Interviewer: A leucine ringed by acidic side chains marks this site on protein yccU, from Aeromonadales.

The target sequence is: MDAPEQQRLKRILTDTRNIALVGASNRPERASYQVMEYLQQQGYRVYPVNPQLAGAVILGETCVSGLEDLDQPVQLVNVFRRGEFAADIALDAIEHEALCLWLQEGVSSQAAADAAAEAELEYVEDRCIKVVHRELLG

The starting minibinder, 92 residues long, is: STPEERIRALYRQLLAHKKKYMKKAASYRQQVPALRKQLREAEASPSNDAALRKELQKKIAVLKKKLNKIRAPYMKKRGELKAQIDEIERNQ

This is the structural model for those sequences.
Amino acid sequence: MDAPEQQRLKRILTDTRNIALVGASNRPERASYQVMEYLQQQGYRVYPVNPQLAGAVILGETCVSGLEDLDQPVQLVNVFRRGEFAADIALDAIEHEALCLWLQEGVSSQAAADAAAEAELEYVEDRCIKVVHRELLG
Amino acid sequence: STPEERIRALYRQLLAHKKKYMKKAASYRQQVPALRKQLREAEASPSNDAALRKELQKKIAVLKKKLNKIRAPYMKKRGELKAQIDEIERNQ
């Protein structure tokens, strides 16, 4: 990762306070759970989003069905869903006026990248936010 | 065109529809956070002014009703285009 990209990712993480984590899980062995726990430990407010778990409590936060159910702004939308869902989530992030769409490791979508570019949304794909945070701010 | 190219084109159409919806909704969307903040402040006040709380709740409800009307055509179009995307993905 070159220095301009490191500076961009560091700025994104430093300027973020509220994160929507899409594809949240209540199973501790899942990556989305472990990343949520890490982000909370670093002081971020994390809102778990998963329509299949709406109403469940995950790491002390009530899970919501979609971004439209949040009544607080989020700066970053962190995506653990498969790439074919990422473009739709990008549209939801734009509607919620997020500043960054962050696709986790193994997740990529040209349609999401296109949407983010058109909307001037900061875009990260195929990177684990926990690993990047640990490297740049840890 | 490839299935991937067709899916990307459909998402470009969805983004265009979403942008039109958000442009129409902009002034109403900007008013809701301010009213919600005022309502929280009124609810937390020692006086807990019931008339003020009811007035703020009514203003929020009117704005949300307007927003729902503006959003509804977009949601219908989104459902139609997403059904096409799902069909393409199922046939890959």

How do they meet?

Designer: Every structure and binding effect here is a model's prediction, presumably reasonable but not measured. That leucine is the target's Leu91, covered by Leu14, Leu15 and Lys18 of the binder's first helix. Around it, basic side chains from both binder helices pair with the target's Asp88, Asp92, Glu95, Asp114 and Glu118. Each candidate is compared with the parent, the best design so far.

Interviewer: How does the binder replacement Glu89Arg affect the thermodynamic favourability of binding?

Designer: It is predicted to go up. The glutamate, on the second helix, has no steady partner, whereas arginine rests against the target's Glu84 and hydrogen-bonds to its backbone. The binder's Tyr11 also gains a hydrogen bond to the target's Asp88. This candidate becomes the parent.

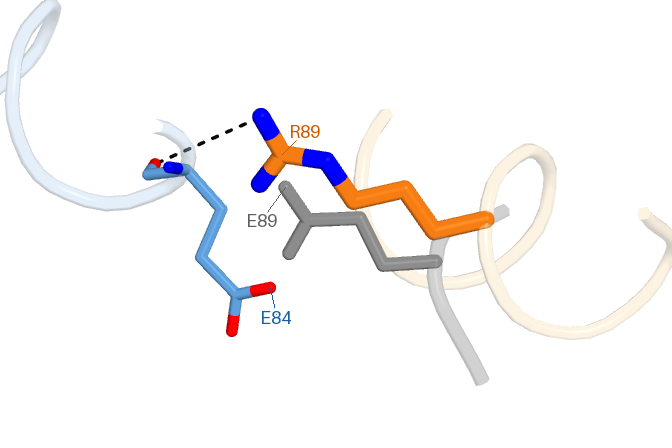
Glu89Arg beside target Glu84, with the old side chain gray, the new one orange and the target blue. These views use one predicted model apiece and draw its polar contacts as dashes; the discussion ignores those that don't recur across predictions.

Interviewer: With Arg8Thr, would the complex be more or less stable?

Designer: Far less stable, the model suggests. Arg8, on the first helix, lies against the target's Gln110 and Ala111 and forms a salt bridge with its Asp114. Short, neutral threonine probably cannot do either, and no reliable pose emerges.

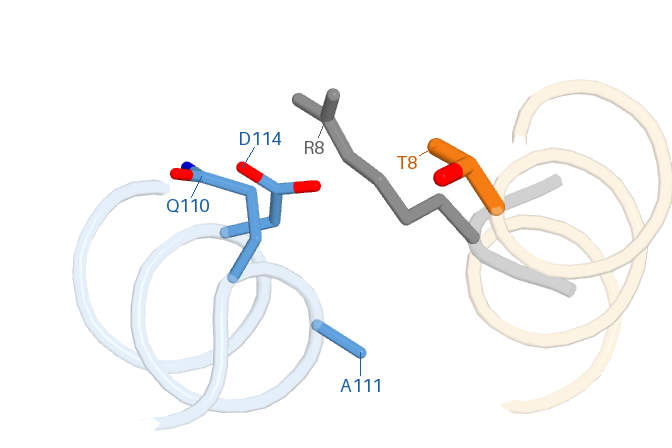
Arg8Thr laid onto the parent's pose, near target Gln110, Ala111 and Asp114.

Interviewer: Briefly: Arg8Glu and binding?

Designer: Impairs it severely, by prediction. The binder has no dependable placement, plausibly because an acid now faces the target's Asp114, turning attraction into repulsion.

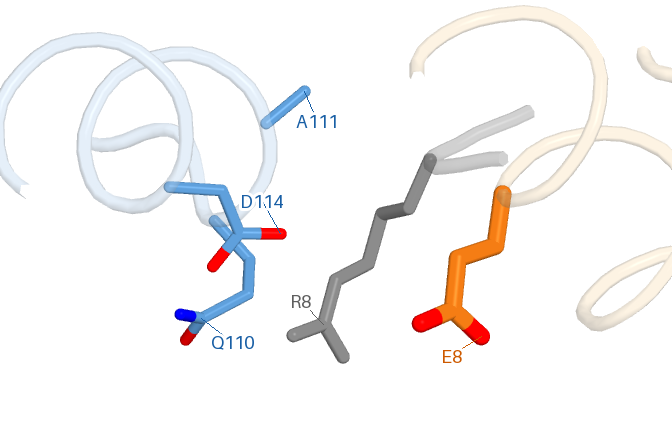
Arg8Glu laid onto the parent's pose, near target Gln110, Ala111 and Asp114.

Interviewer: Does Arg29Ile improve binding?

Designer: No, predicted binding is far worse. This first-helix arginine hydrogen-bonds to the backbone of the target's Glu95 and pairs with its loop residue Glu97. Isoleucine's side chain offers neither interaction, and the docking becomes uncertain.

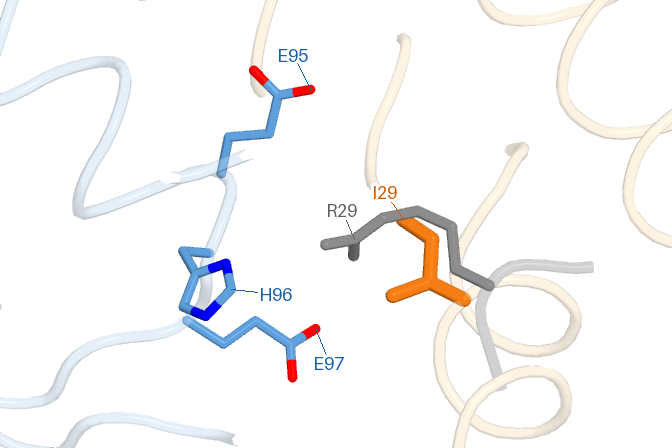
Arg29Ile with target Glu95, His96 and Glu97.

Interviewer: What's the effect of Arg36Gln?

Designer: Negative, and strongly so in the model. Arg36, farther along the first helix, leans on the target's loop residue Asp71. Glutamine gives no trustworthy pose, which suggests that reach or positive charge matters beside that acid.

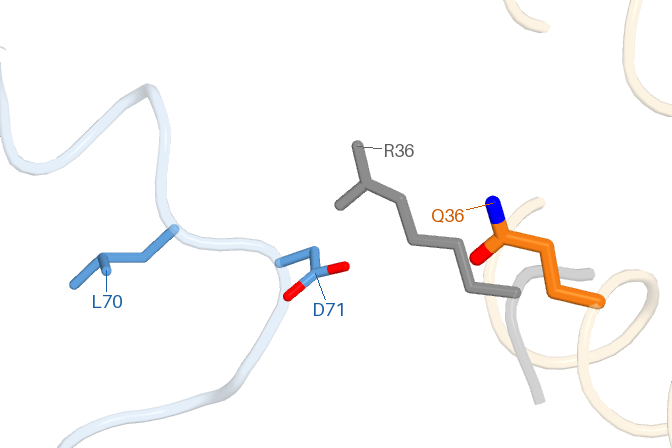
Arg36Gln with target Leu70 and Asp71.

Interviewer: What happens to the favourability of binding with Arg89Ser?

Designer: It drops sharply in the prediction. Serine is presumably too short to reproduce arginine's hold on the target's Glu84, which this parent seems to need, and the model cannot settle on a complex.

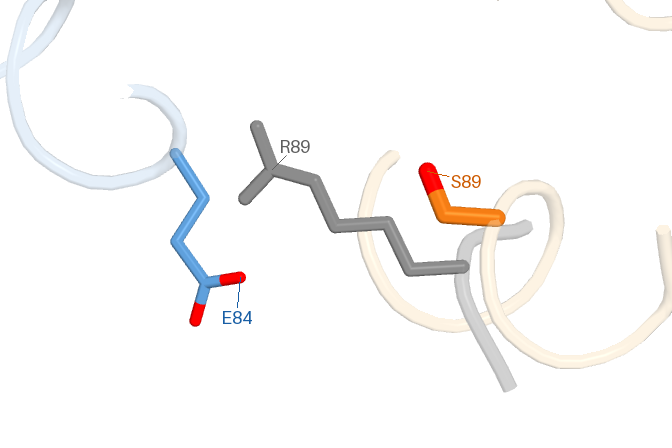
Arg89Ser laid onto the parent's pose, near target Glu84.

Interviewer: If Arg89Ala went in, would the complex be more or less stable?

Designer: Much less stable, as computed, again without a reliable pose. Alanine's methyl group cannot donate a hydrogen bond to the backbone of the target's Glu84.

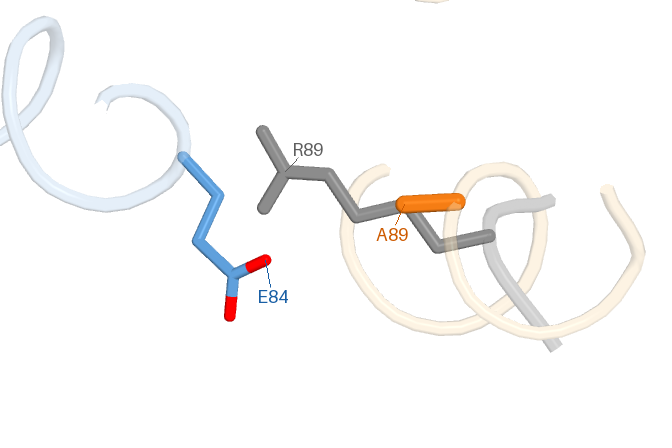
Arg89Ala laid onto the parent's pose, near target Glu84.

Interviewer: Briefly: Tyr11Glu and binding?

Designer: It is expected to impair it greatly. This first-helix tyrosine covers the target's Ala87, Asp88, Leu91 and Ala111 and hydrogen-bonds to that aspartate. Glutamate leaves the placement unresolved, probably because it removes the ring and brings like charges together.

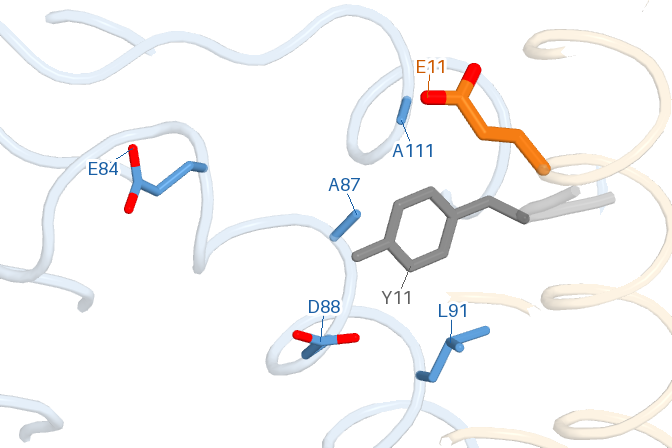
Tyr11Glu laid onto the parent's pose, near target Ala87, Asp88, Leu91 and Ala111.

Interviewer: Does Glu80Lys improve binding?

Designer: No, it's predicted to be roughly neutral. Neither side chain at this second-helix position keeps contact with the target, so extra positive charge alone seems insufficient. The parent stays.

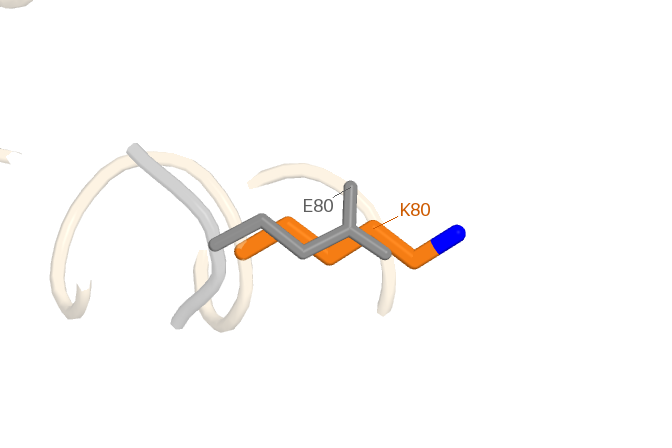
Glu80Lys, with no target residue close enough to draw.

Interviewer: What's the effect of Arg29Asn?

Designer: Negative, by a large computed margin. Asparagine can hydrogen-bond, but it is uncharged and probably too short to span the target's Glu95 backbone and Glu97 as arginine does. No convincing pose results.

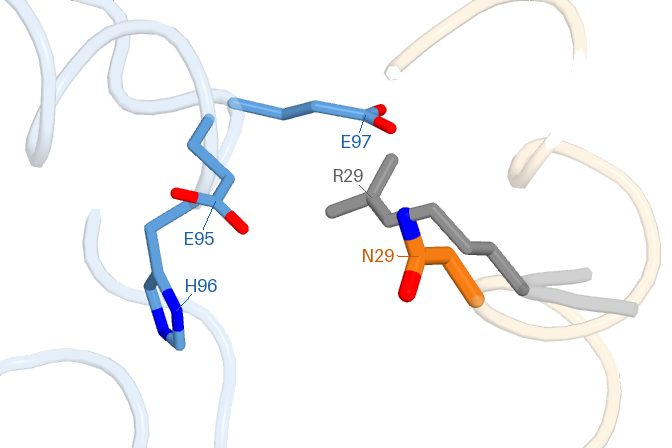
Arg29Asn with target Glu95, His96 and Glu97.

Interviewer: How does Tyr21Gln affect the favourability of binding?

Designer: It goes down in the model. This first-helix tyrosine lies against the target's Glu95 and hydrogen-bonds to it, while glutamine only grazes it. Other contacts shift too: the binder's Lys18 gains a salt bridge to the target's Asp92, but its Arg8 loses the one to the target's Asp114. The ring may help keep the helix seated.

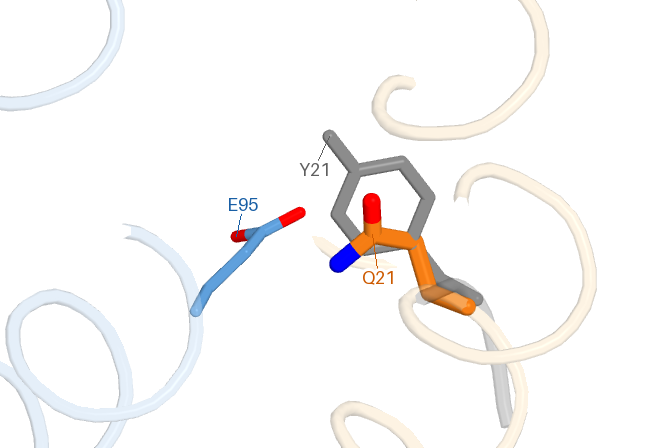
Tyr21Gln beside target Glu95, with the parent laid onto the new pose.

Interviewer: Would Arg71Lys make the complex more or less stable?

Designer: Less stable, by prediction. Both side chains reach from the second helix to form a salt bridge with the target's Glu95, but with lysine the binder's Arg29 loses its hydrogen bond to that residue's backbone. Arginine's shape may therefore matter beyond its charge.

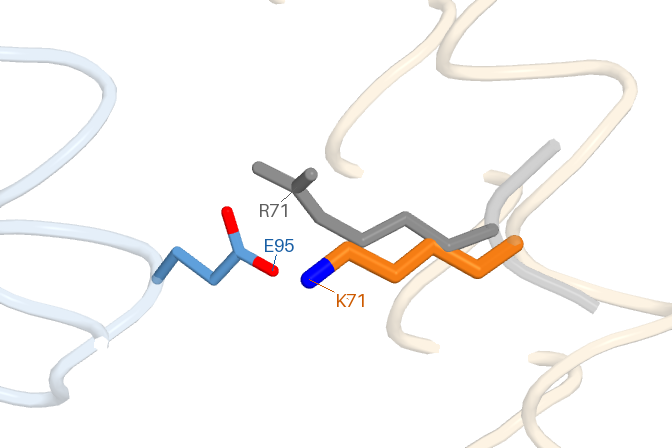
Arg71Lys with target Glu95.

Interviewer: Briefly: Arg29Tyr and binding?

Designer: Impairs it heavily in the model, leaving no credible pose. Tyrosine is large but cannot replace arginine's salt bridge to the target's Glu97, so bulk is apparently no substitute.

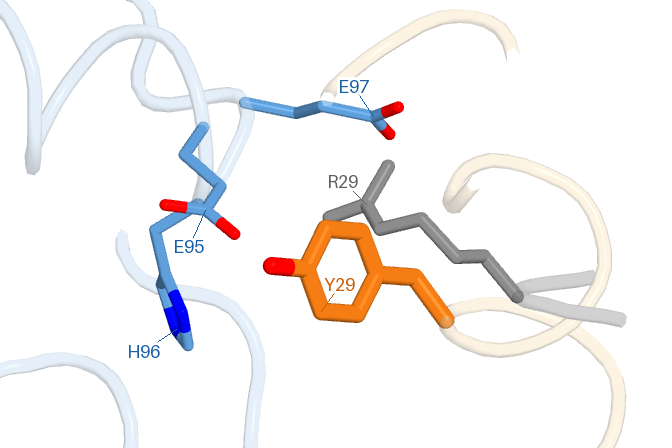
Arg29Tyr laid onto the parent's pose, near target Glu95, His96 and Glu97.

Interviewer: Does Arg8Gly improve binding?

Designer: No, it makes predicted binding much worse. Glycine has no side chain to meet the target's Gln110, Ala111 or Asp114, and it may also loosen the helix. The binder's position becomes uncertain.

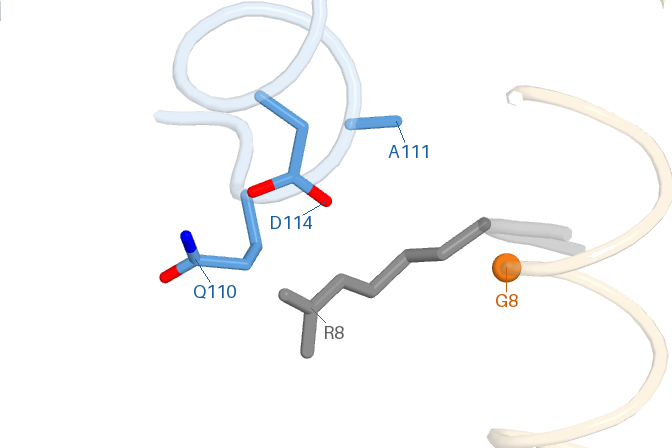
Arg8Gly laid onto the parent's pose, near target Gln110, Ala111 and Asp114.

Interviewer: And the effect of Arg89Asp?

Designer: Negative, with a large predicted loss and no dependable docking. Aspartate lacks arginine's reach and hydrogen-bond donors, and the target's Glu84 probably repels it.

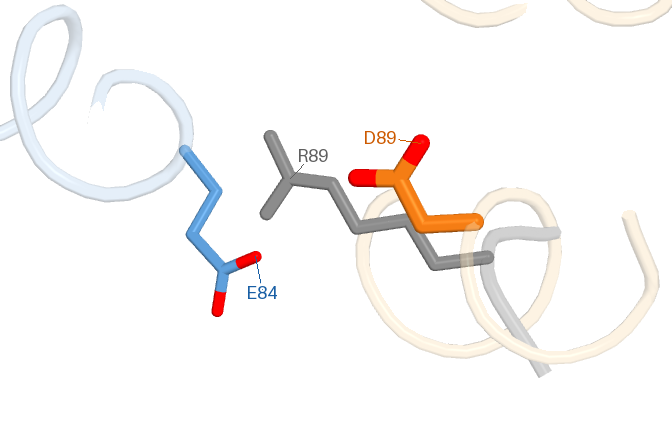
Arg89Asp laid onto the parent's pose, near target Glu84.

Interviewer: How is the favourability of binding affected by Pro33Lys?

Designer: It rises sharply in the prediction. Proline makes no lasting contact, whereas lysine forms a salt bridge with the target's Glu97. The binder's Arg40 also gains hydrogen bonds to the target's Gln72 and Asp71 backbone, though binder Arg78 loses its pairing with target Asp92. Removing a proline may let the first helix sit better against that loop. This candidate becomes the parent.

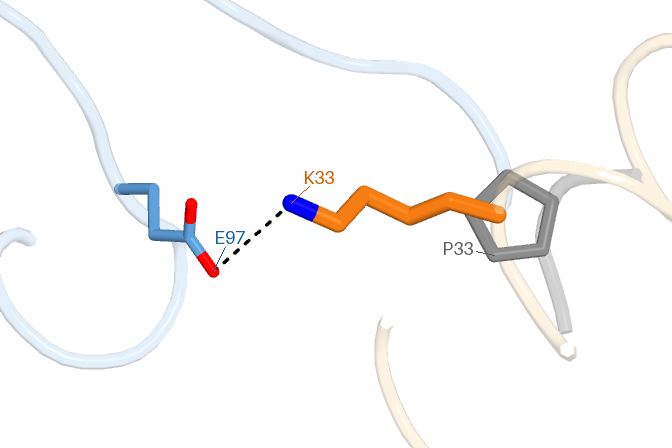
Pro33Lys with target Glu97.

Interviewer: If Leu14Ile and Lys18Leu went in together, would the complex be more or less stable?

Designer: More stable, as modelled. Position 14 still touches the target's Leu91. Position 18 gives up its salt bridge to the target's Glu95 but stays against that residue and Leu91, and now reaches Ile94. The binder's Arg78 also gains contacts with the target's Asp88 and Leu91. Better hydrophobic coverage may explain the gain, though neither replacement can be credited alone. Both carry forward.

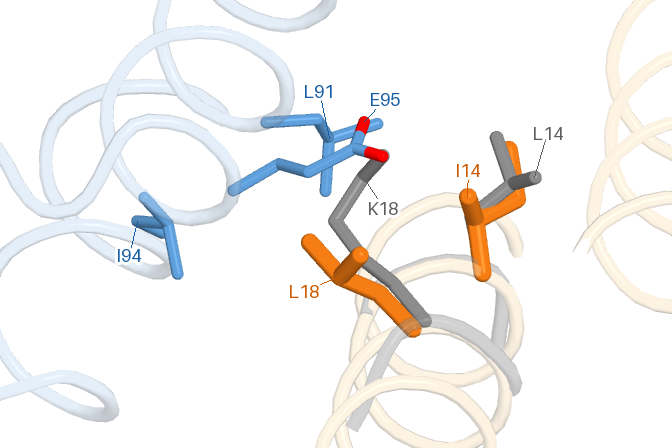
Leu14Ile and Lys18Leu with target Leu91, Ile94 and Glu95.

Interviewer: Briefly: Asp86Glu plus Arg89Ser, and binding?

Designer: Essentially no predicted effect, so the parent stays. Position 86, on the second helix, has no steady contact either way, and serine loses arginine's contacts with the target's Glu84. The contacts don't explain why Arg89Ser is tolerated now. The intervening replacements may compensate, or Asp86Glu may.

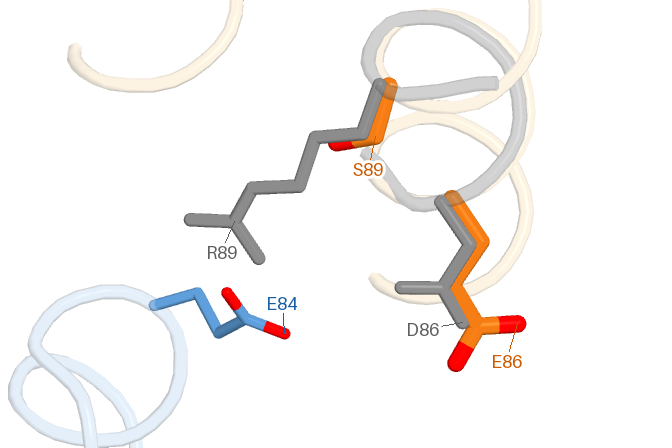
Asp86Glu and Arg89Ser with target Glu84.

Interviewer: Which candidate comes out best overall?

Designer: The one carrying Leu14Ile, Lys18Leu, Pro33Lys and Glu89Arg. It has a confidently modelled interface and is predicted to bind far better than the start.

Its sequence is: STPEERIRALYRQILAHLKKYMKKAASYRQQVKALRKQLREAEASPSNDAALRKELQKKIAVLKKKLNKIRAPYMKKRGELKAQIDEIRRNQ

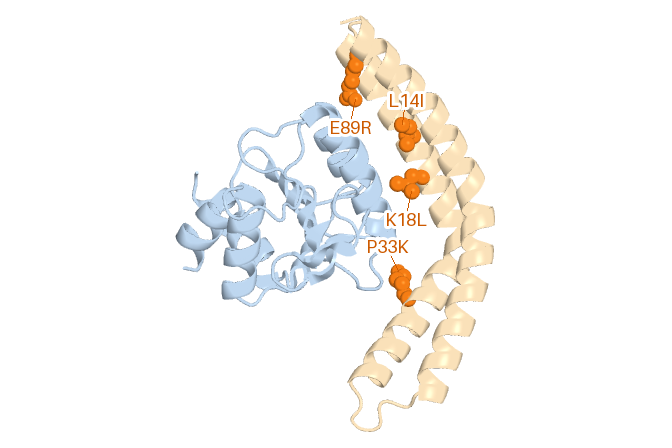
The final complex, with the target pale blue, the binder pale orange and the side chains that differ from the start as orange spheres.

Interviewer: So what does this target want from a binder?

Designer: The predictions favour a hydrophobic centre bordered by long, basic side chains. In the centre, the binder's Tyr11, Ile14, Leu15, Leu18 and Met22 cover the patch around the target's Leu91 and Ile94, with binder Tyr21 against target Glu95.

Around it, they favour arginines at binder positions 8, 29, 36 and 71, facing the target's Asp114, Glu97, Asp71 and Glu95 respectively, and lysine over proline at 33. Arginine at 89 also helps, though it appears dispensable in one later background.

They disfavour acids facing the target's acids, neutral substitutes at binder positions 8, 29 and 36, lysine at 71, and trading the tyrosines at 11 and 21 for smaller polar residues. Added positive charge seems to help only where it can reach the target.